Student: The target is bacterial pyrimidine/purine nucleoside phosphorylase.

Target sequence: MIAVNEYFGGSVMSLGYTTAAGKSSVGVINEGEFEFGTSQHETMTLVEGQLEVLLPEAEAWQTYGPGEAFEVPAGASFQVKATAPVAYLCQYR

Starting binder: GELSEEERELEERLARFFRRQFRRYVRKYGAEILRDREKIYELMREVKDNMRGDDEEIEEIKERAFERFMASL

Structure prediction before any mutation:
Amino acid sequence: MIAVNEYFGGSVMSLGYTTAAGKSSVGVINEGEFEFGTSQHETMTLVEGQLEVLLPEAEAWQTYGPGEAFEVPAGASFQVKATAPVAYLCQYR
Amino acid sequence: GELSEEERELEERLARFFRRQFRRYVRKYGAEILRDREKIYELMREVKDNMRGDDEEIEEIKERAFERFMASL
Repeated sequence: MIAVNEYFGGSVMSLGYTTAAGKSSVGVINEGEFEFGTSQHETMTLVEGQLEVLLPEAEAWQTYGPGEAFEVPAGASFQVKATAPVAYLCQYR
Repeated sequence: GELSEEERELEERLARFFRRQFRRYVRKYGAEILRDREKIYELMREVKDNMRGDDEEIEEIKERAFERFMASL
């Protein structure tokens, strides 16, 4: 079943689904700054747009564009900045 | 089996995560926030509600970790 997820009052929205490889979501992060907590290990792949990301224990922000990915361990947080909407794929694995 | 061990490990990680976020709030708002338990609950519940989760099993573990953390205050 496809699930609809809403975060930060609708500034971030995603559609969650399950594949043979595990659970995933595709979503959009609107312009803004947000901090996400993780319940599971995540691999985030950018589809459209540019996203600045501060990963756990990182000393500096990194910019990710389409086709680029980053990982976040379970029970951690990461911060993001978007100057325009960004589309992404999140894999919980 | 190993599911119980994995669930315990995740619960511990999430409890540590909540504690880290709480310390950040104390730094941001000052130690005076420690006297406003309703504000602490609201902020920490918002942290929990904006964590990404994708099924009932993970949600249950997250809830247990959250309640343990809140009880430790």

All structures and binding changes here are computed predictions, not experimental observations.

What does binder M51→D do?

Tutor: M51 sits in a binder loop, resting against target G37 and T38. With aspartate, predicted affinity decreases sharply, and the binder cannot be placed reliably. A short, charged side chain probably cannot replace methionine's packing against this strand.

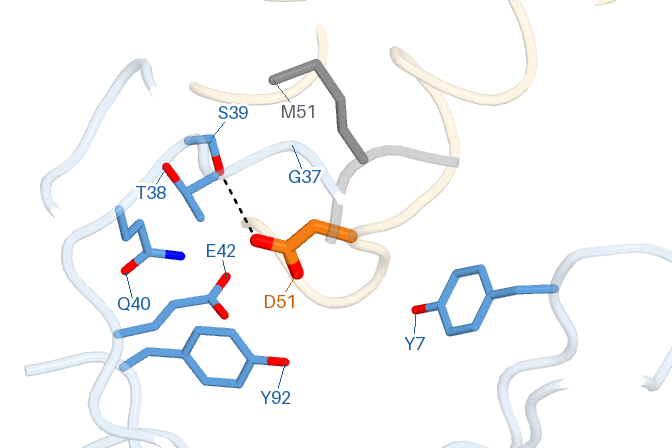
M51→D near target G37, T38 and S39, with the old side chain gray, the new one orange and target residues blue. Here and below, any dashes link polar atoms that lie close in one sampled model; the text goes by what most predictions agree on, which may be fewer bonds.

Student: And M51→N?

Tutor: Replacing the same contact with target G37 and T38 is expected to reduce affinity. The binding arrangement is again uncertain. Since asparagine is neutral, the lost nonpolar reach seems to matter as well as charge.

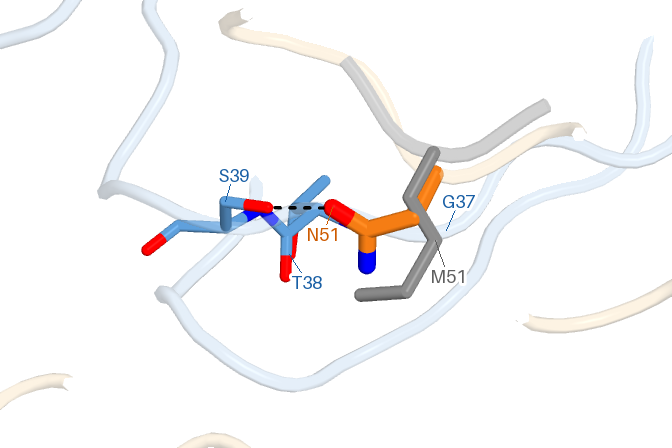
M51→N beside target G37, T38 and S39.

Student: What about F17→I with R52→Q?

Tutor: F17, on the binder's first helix, covers target G37, G75, A76 and S77. Loop residue R52 lies against target F36, Y88, C90 and Y92, forms a salt bridge with E42, and has backbone hydrogen bonds to G37 and S39. Predicted affinity decreases, with no dependable model of the complex. Losing the salt bridge could contribute, but the two effects cannot be separated.

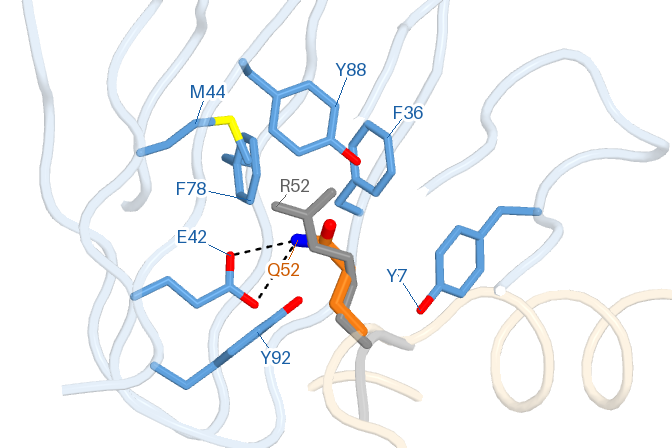
R52→Q among target F36, E42, Y88 and Y92.

Student: What happens with R52→K?

Tutor: This exchanges the arginine reaching target E42 and its aromatic neighbors for another positive residue. It is expected to enhance affinity greatly, and this variant becomes the baseline. Lysine keeps the salt bridge and touches target Y7, F36, Y88, C90 and Y92. Nearby, binder G53 gains backbone hydrogen bonds to target K23 and Q40, and binder D54 bonds to target S39. The smaller charged tip may let the whole loop settle better.

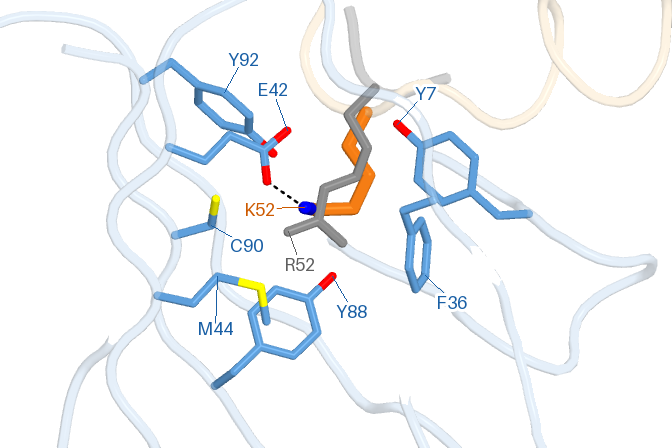
R52→K among target Y7, F36, E42 and Y92.

Student: How does K52→P with K62→F fare?

Tutor: K52 holds that salt bridge, while K62, on the fourth helix, only grazes target S39. There is a large decrease in predicted affinity, and no trustworthy placement emerges. Proline removes the charge and constrains the loop, a plausible cause, though the phenylalanine may contribute.

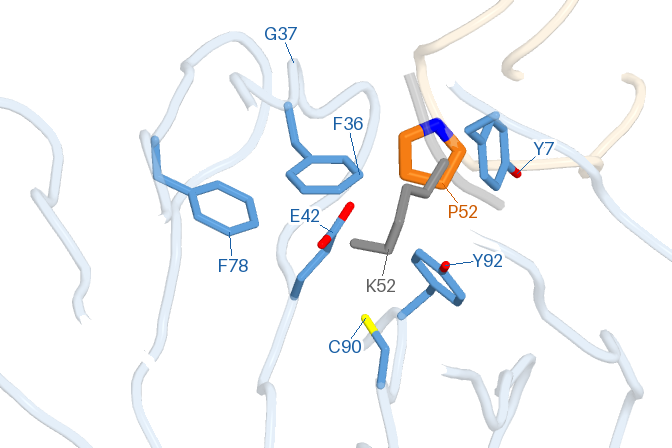
K52→P with target Y7, F36, E42 and Y92.

Student: And R13→I together with K52→R?

Tutor: R13, on the first helix, contacts target A74 and G75, and K52 occupies the aromatic site around target E42. The pair is expected to reduce affinity. I13 hardly reaches its neighbors. R52 keeps the salt bridge but lacks lysine's contacts with target C90 and Y92, and binder M51 loses target T38. Undoing the favorable lysine substitution is a likely cause; isoleucine's share is unclear.

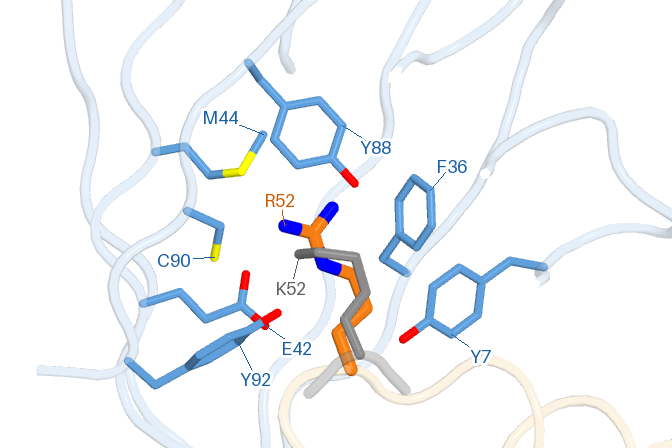
K52→R near target Y7, F36, E42 and Y88.

Student: What does D55→Q do?

Tutor: D55, in the binder loop, lightly brushes target K23. Predicted affinity decreases. Glutamine does lie against that lysine, but binder K52 loses target Y88 and C90 while gaining other contacts, and binder R13 loses target G75. A negative charge near the target's lysine may be worth more than added packing.

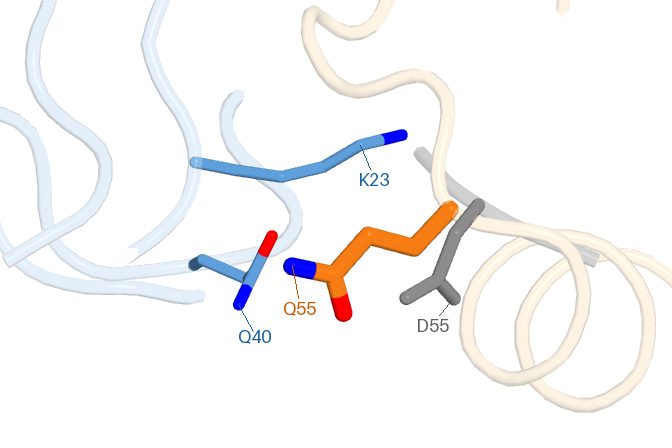
D55→Q beside target K23 and Q40.

Student: What about R13→K?

Tutor: The arginine rests on target A74 and G75. With lysine, predicted affinity increases, so the baseline now carries K13 and K52. K13 touches the same two residues, binder D55 settles against target K23, and binder K52 loses target Y88. These small shifts do not clearly explain the gain.

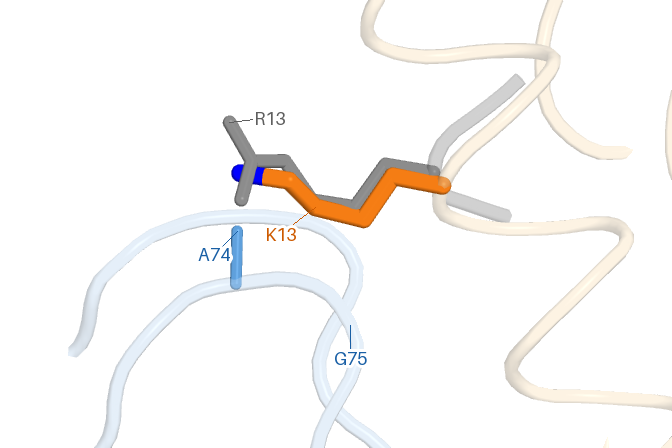
R13→K beside target A74 and G75.

Student: How about M51→H with G53→W?

Tutor: In this baseline, M51 lies along target G37, T38 and S39, and the backbone of G53 hydrogen-bonds to target Y7 and Q40. The variant is expected to reduce affinity severely, and its position on the target is unresolved. The loop may need both methionine's packing and glycine's compact flexibility, though neither substitution is isolated.

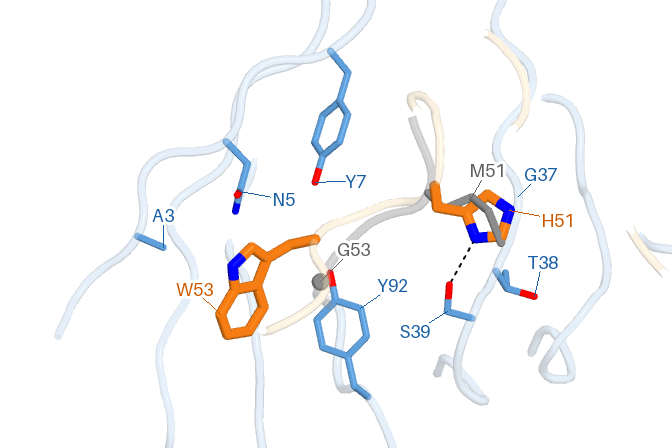
M51→H and G53→W near target Y7, G37, T38 and S39.

Student: And F17→M alone?

Tutor: The ring spans target G37, G75, A76 and S77. Predicted affinity decreases. Methionine keeps all but S77, and binder K13 loses target A74 and G75. New contacts from binder G53 to target Y92 and binder K62 to target S39 apparently do not make up for thinner coverage along the first helix.

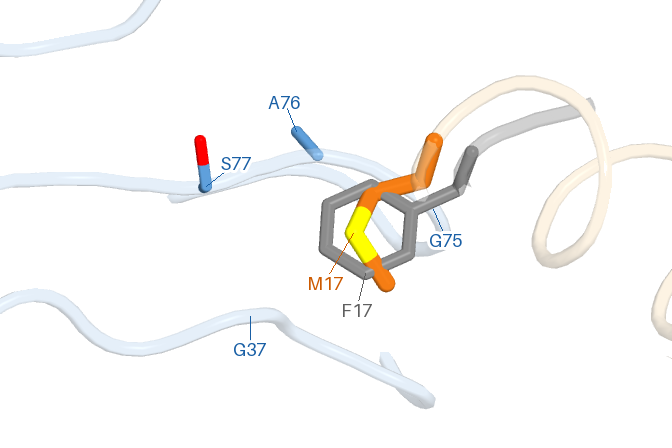
F17→M against target G37, G75, A76 and S77.

Student: What about the binder's M44→I?

Tutor: This third-helix methionine has no persistent contact with the target. Predicted affinity is essentially unchanged, and the baseline stays. Isoleucine also remains off the interface, which probably explains the indifference, although binder K62 gains contact with target S39.

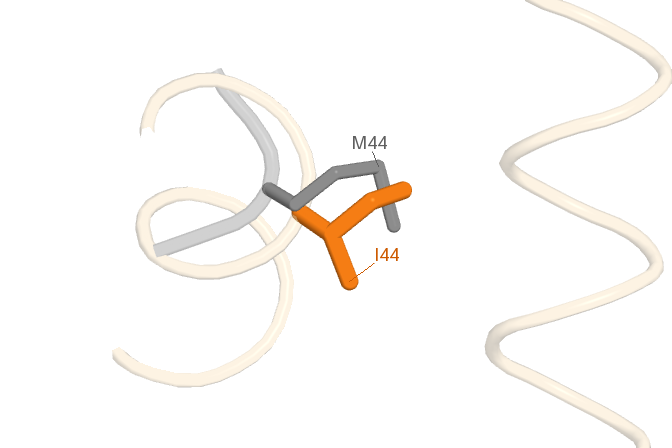
Binder M44→I, with no target residue close enough to show.

Student: What happens with K52→R and I58→D?

Tutor: K52 pairs with target E42 amid Y7, F36, C90 and Y92, and I58, on the fourth helix, leans on target Q40. Predicted affinity decreases steeply. Yet R52 keeps the salt bridge and hydrogen-bonds to target G37, S39 and Y88, while D58 bonds to target Q40. Binder K13 loses target A74 and G75. Extra hydrogen bonds may not repay altered packing and the cost of stripping water from charged groups, but the substitutions' shares are unknown.

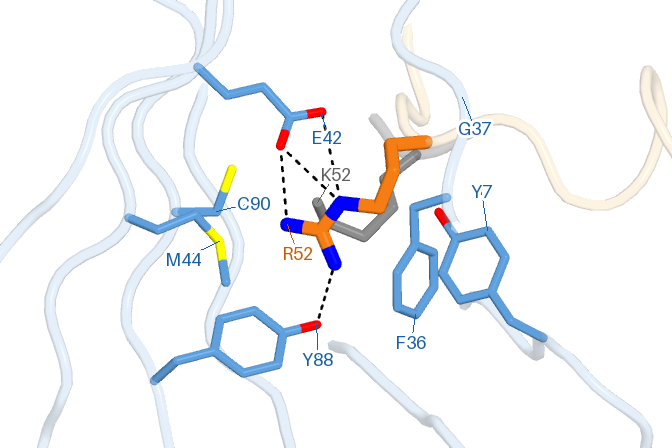
K52→R among target F36, G37, E42, M44 and Y88.

Student: And L10→S?

Tutor: L10, on the first helix, makes only glancing contact with target S39. Serine is expected to reduce affinity. It has no lasting target contact, although the binder loop gains some with target G37, E42 and Y92. The contacts do not explain the loss; perhaps leucine supports the helix better.

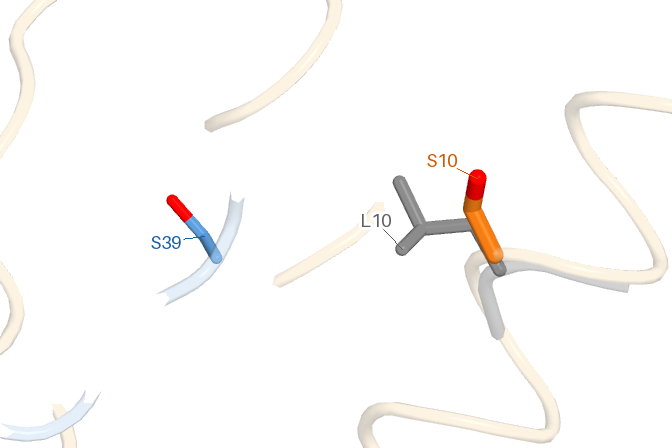
L10→S near target S39.

Student: What does F17→M with Q21→M do?

Tutor: F17 covers target G37 and G75 through S77, while Q21, a helical turn along, scarcely reaches target E35 and S77. Together the substitutions are expected to enhance affinity, and both join the baseline. M17 again gives up target S77, but M21 now lies against it and E35. Binder Y25 gains a hydrogen bond to target E35 and binder K62 meets target S39, while packing with target A74 and K23 is lost. Because F17→M alone is unfavorable on the same baseline, Q21→M makes the difference here, probably by covering the vacated surface. Its effect alongside F17 is unknown.

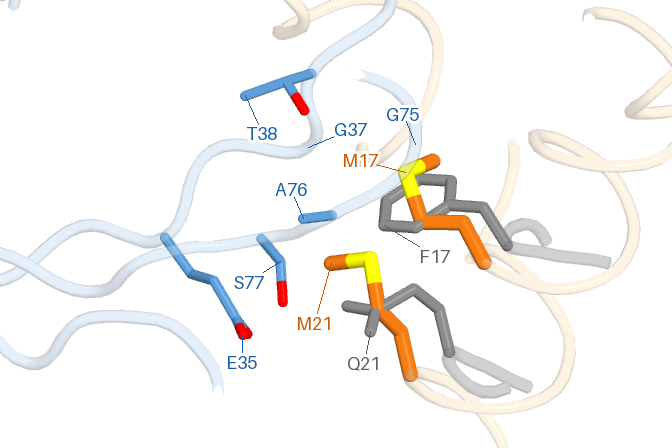
F17→M and Q21→M along target E35, G37, G75, A76 and S77.

Student: How does K62→M fare?

Tutor: K62 now rests against target S39. With methionine, predicted affinity decreases. The same contact persists, so the reason is not evident; lysine's charge may suit this polar spot better.

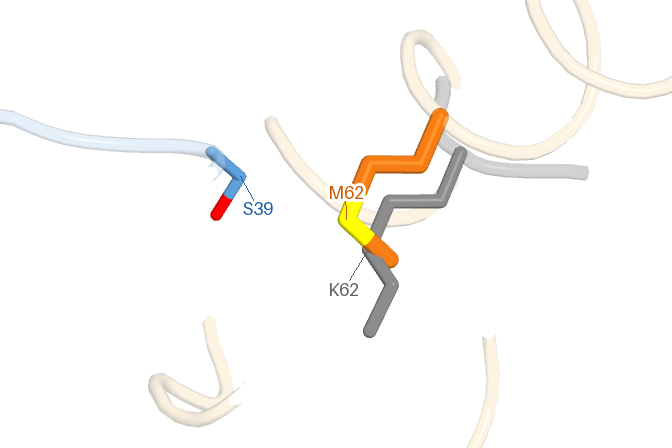
K62→M beside target S39.

Student: And A31→E?

Tutor: A31, on the second helix, does not consistently touch the target. No appreciable change in affinity is expected, so the substitution is not kept. Glutamate makes no stable contact either. Binder Y25 and N50 gain packing with target E35 and Y7 respectively, and binder G53 loses its bond to target Y7, apparently with little net effect.

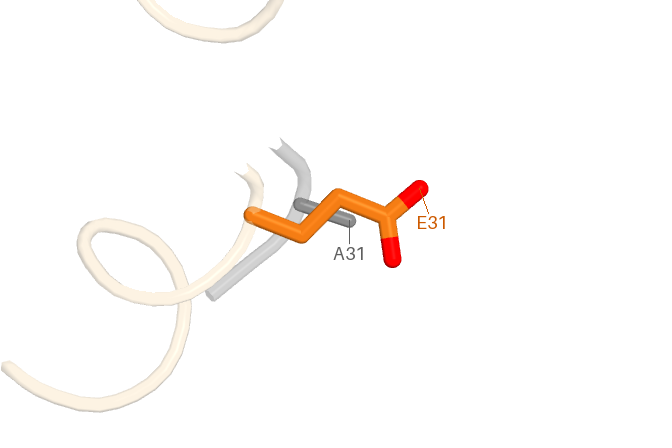
A31→E, with no target residue near enough to show.

Student: Which design comes out best overall?

Tutor: The variant carrying R13→K, F17→M, Q21→M and R52→K. Its predicted affinity is far above the starting binder's, and its interface is modelled with confidence.

Final binder: GELSEEERELEEKLARMFRRMFRRYVRKYGAEILRDREKIYELMREVKDNMKGDDEEIEEIKERAFERFMASL

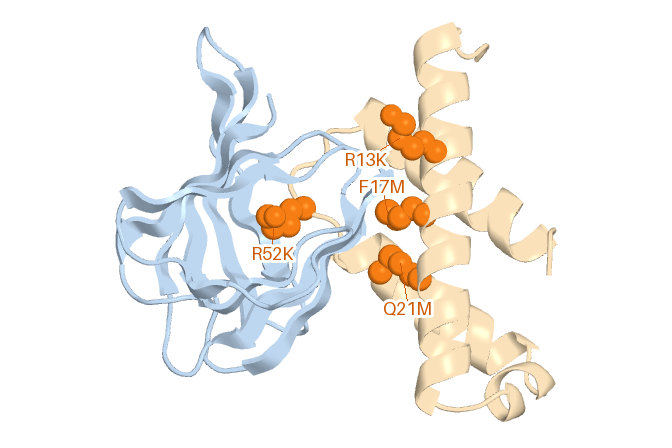
The final complex, with the target pale blue, the binder pale orange and the substituted side chains as orange spheres.

Student: What does this target want from a binder?

Tutor: The predictions favor a loop that places lysine at binder position 52, pairing with target E42 among Y7, F36, C90 and Y92. Around it they favor methionine at 51 along target G37 to S39, glycine at 53 offering backbone hydrogen bonds, and an acidic residue at 55 facing target K23.

On the first helix, they favor lysine at 13 beside target G75, and methionines together at 17 and 21 to cover target G37, G75 to S77, and E35. Binder R20, R24 and Y25 add polar bonds around that patch. Elsewhere, binder N50 meets target F8, I58 meets target Q40, and K62 meets target S39.

They disfavor short polar residues at binder positions 51 and 10, neutral replacements at 55 and 62, and methionine at 17 without its partner at 21. Arginine at 52 trails lysine despite sharing its charge, and the paired substitutions that remove that charge, put tryptophan at 53 or put aspartate at 58 are all expected to reduce affinity.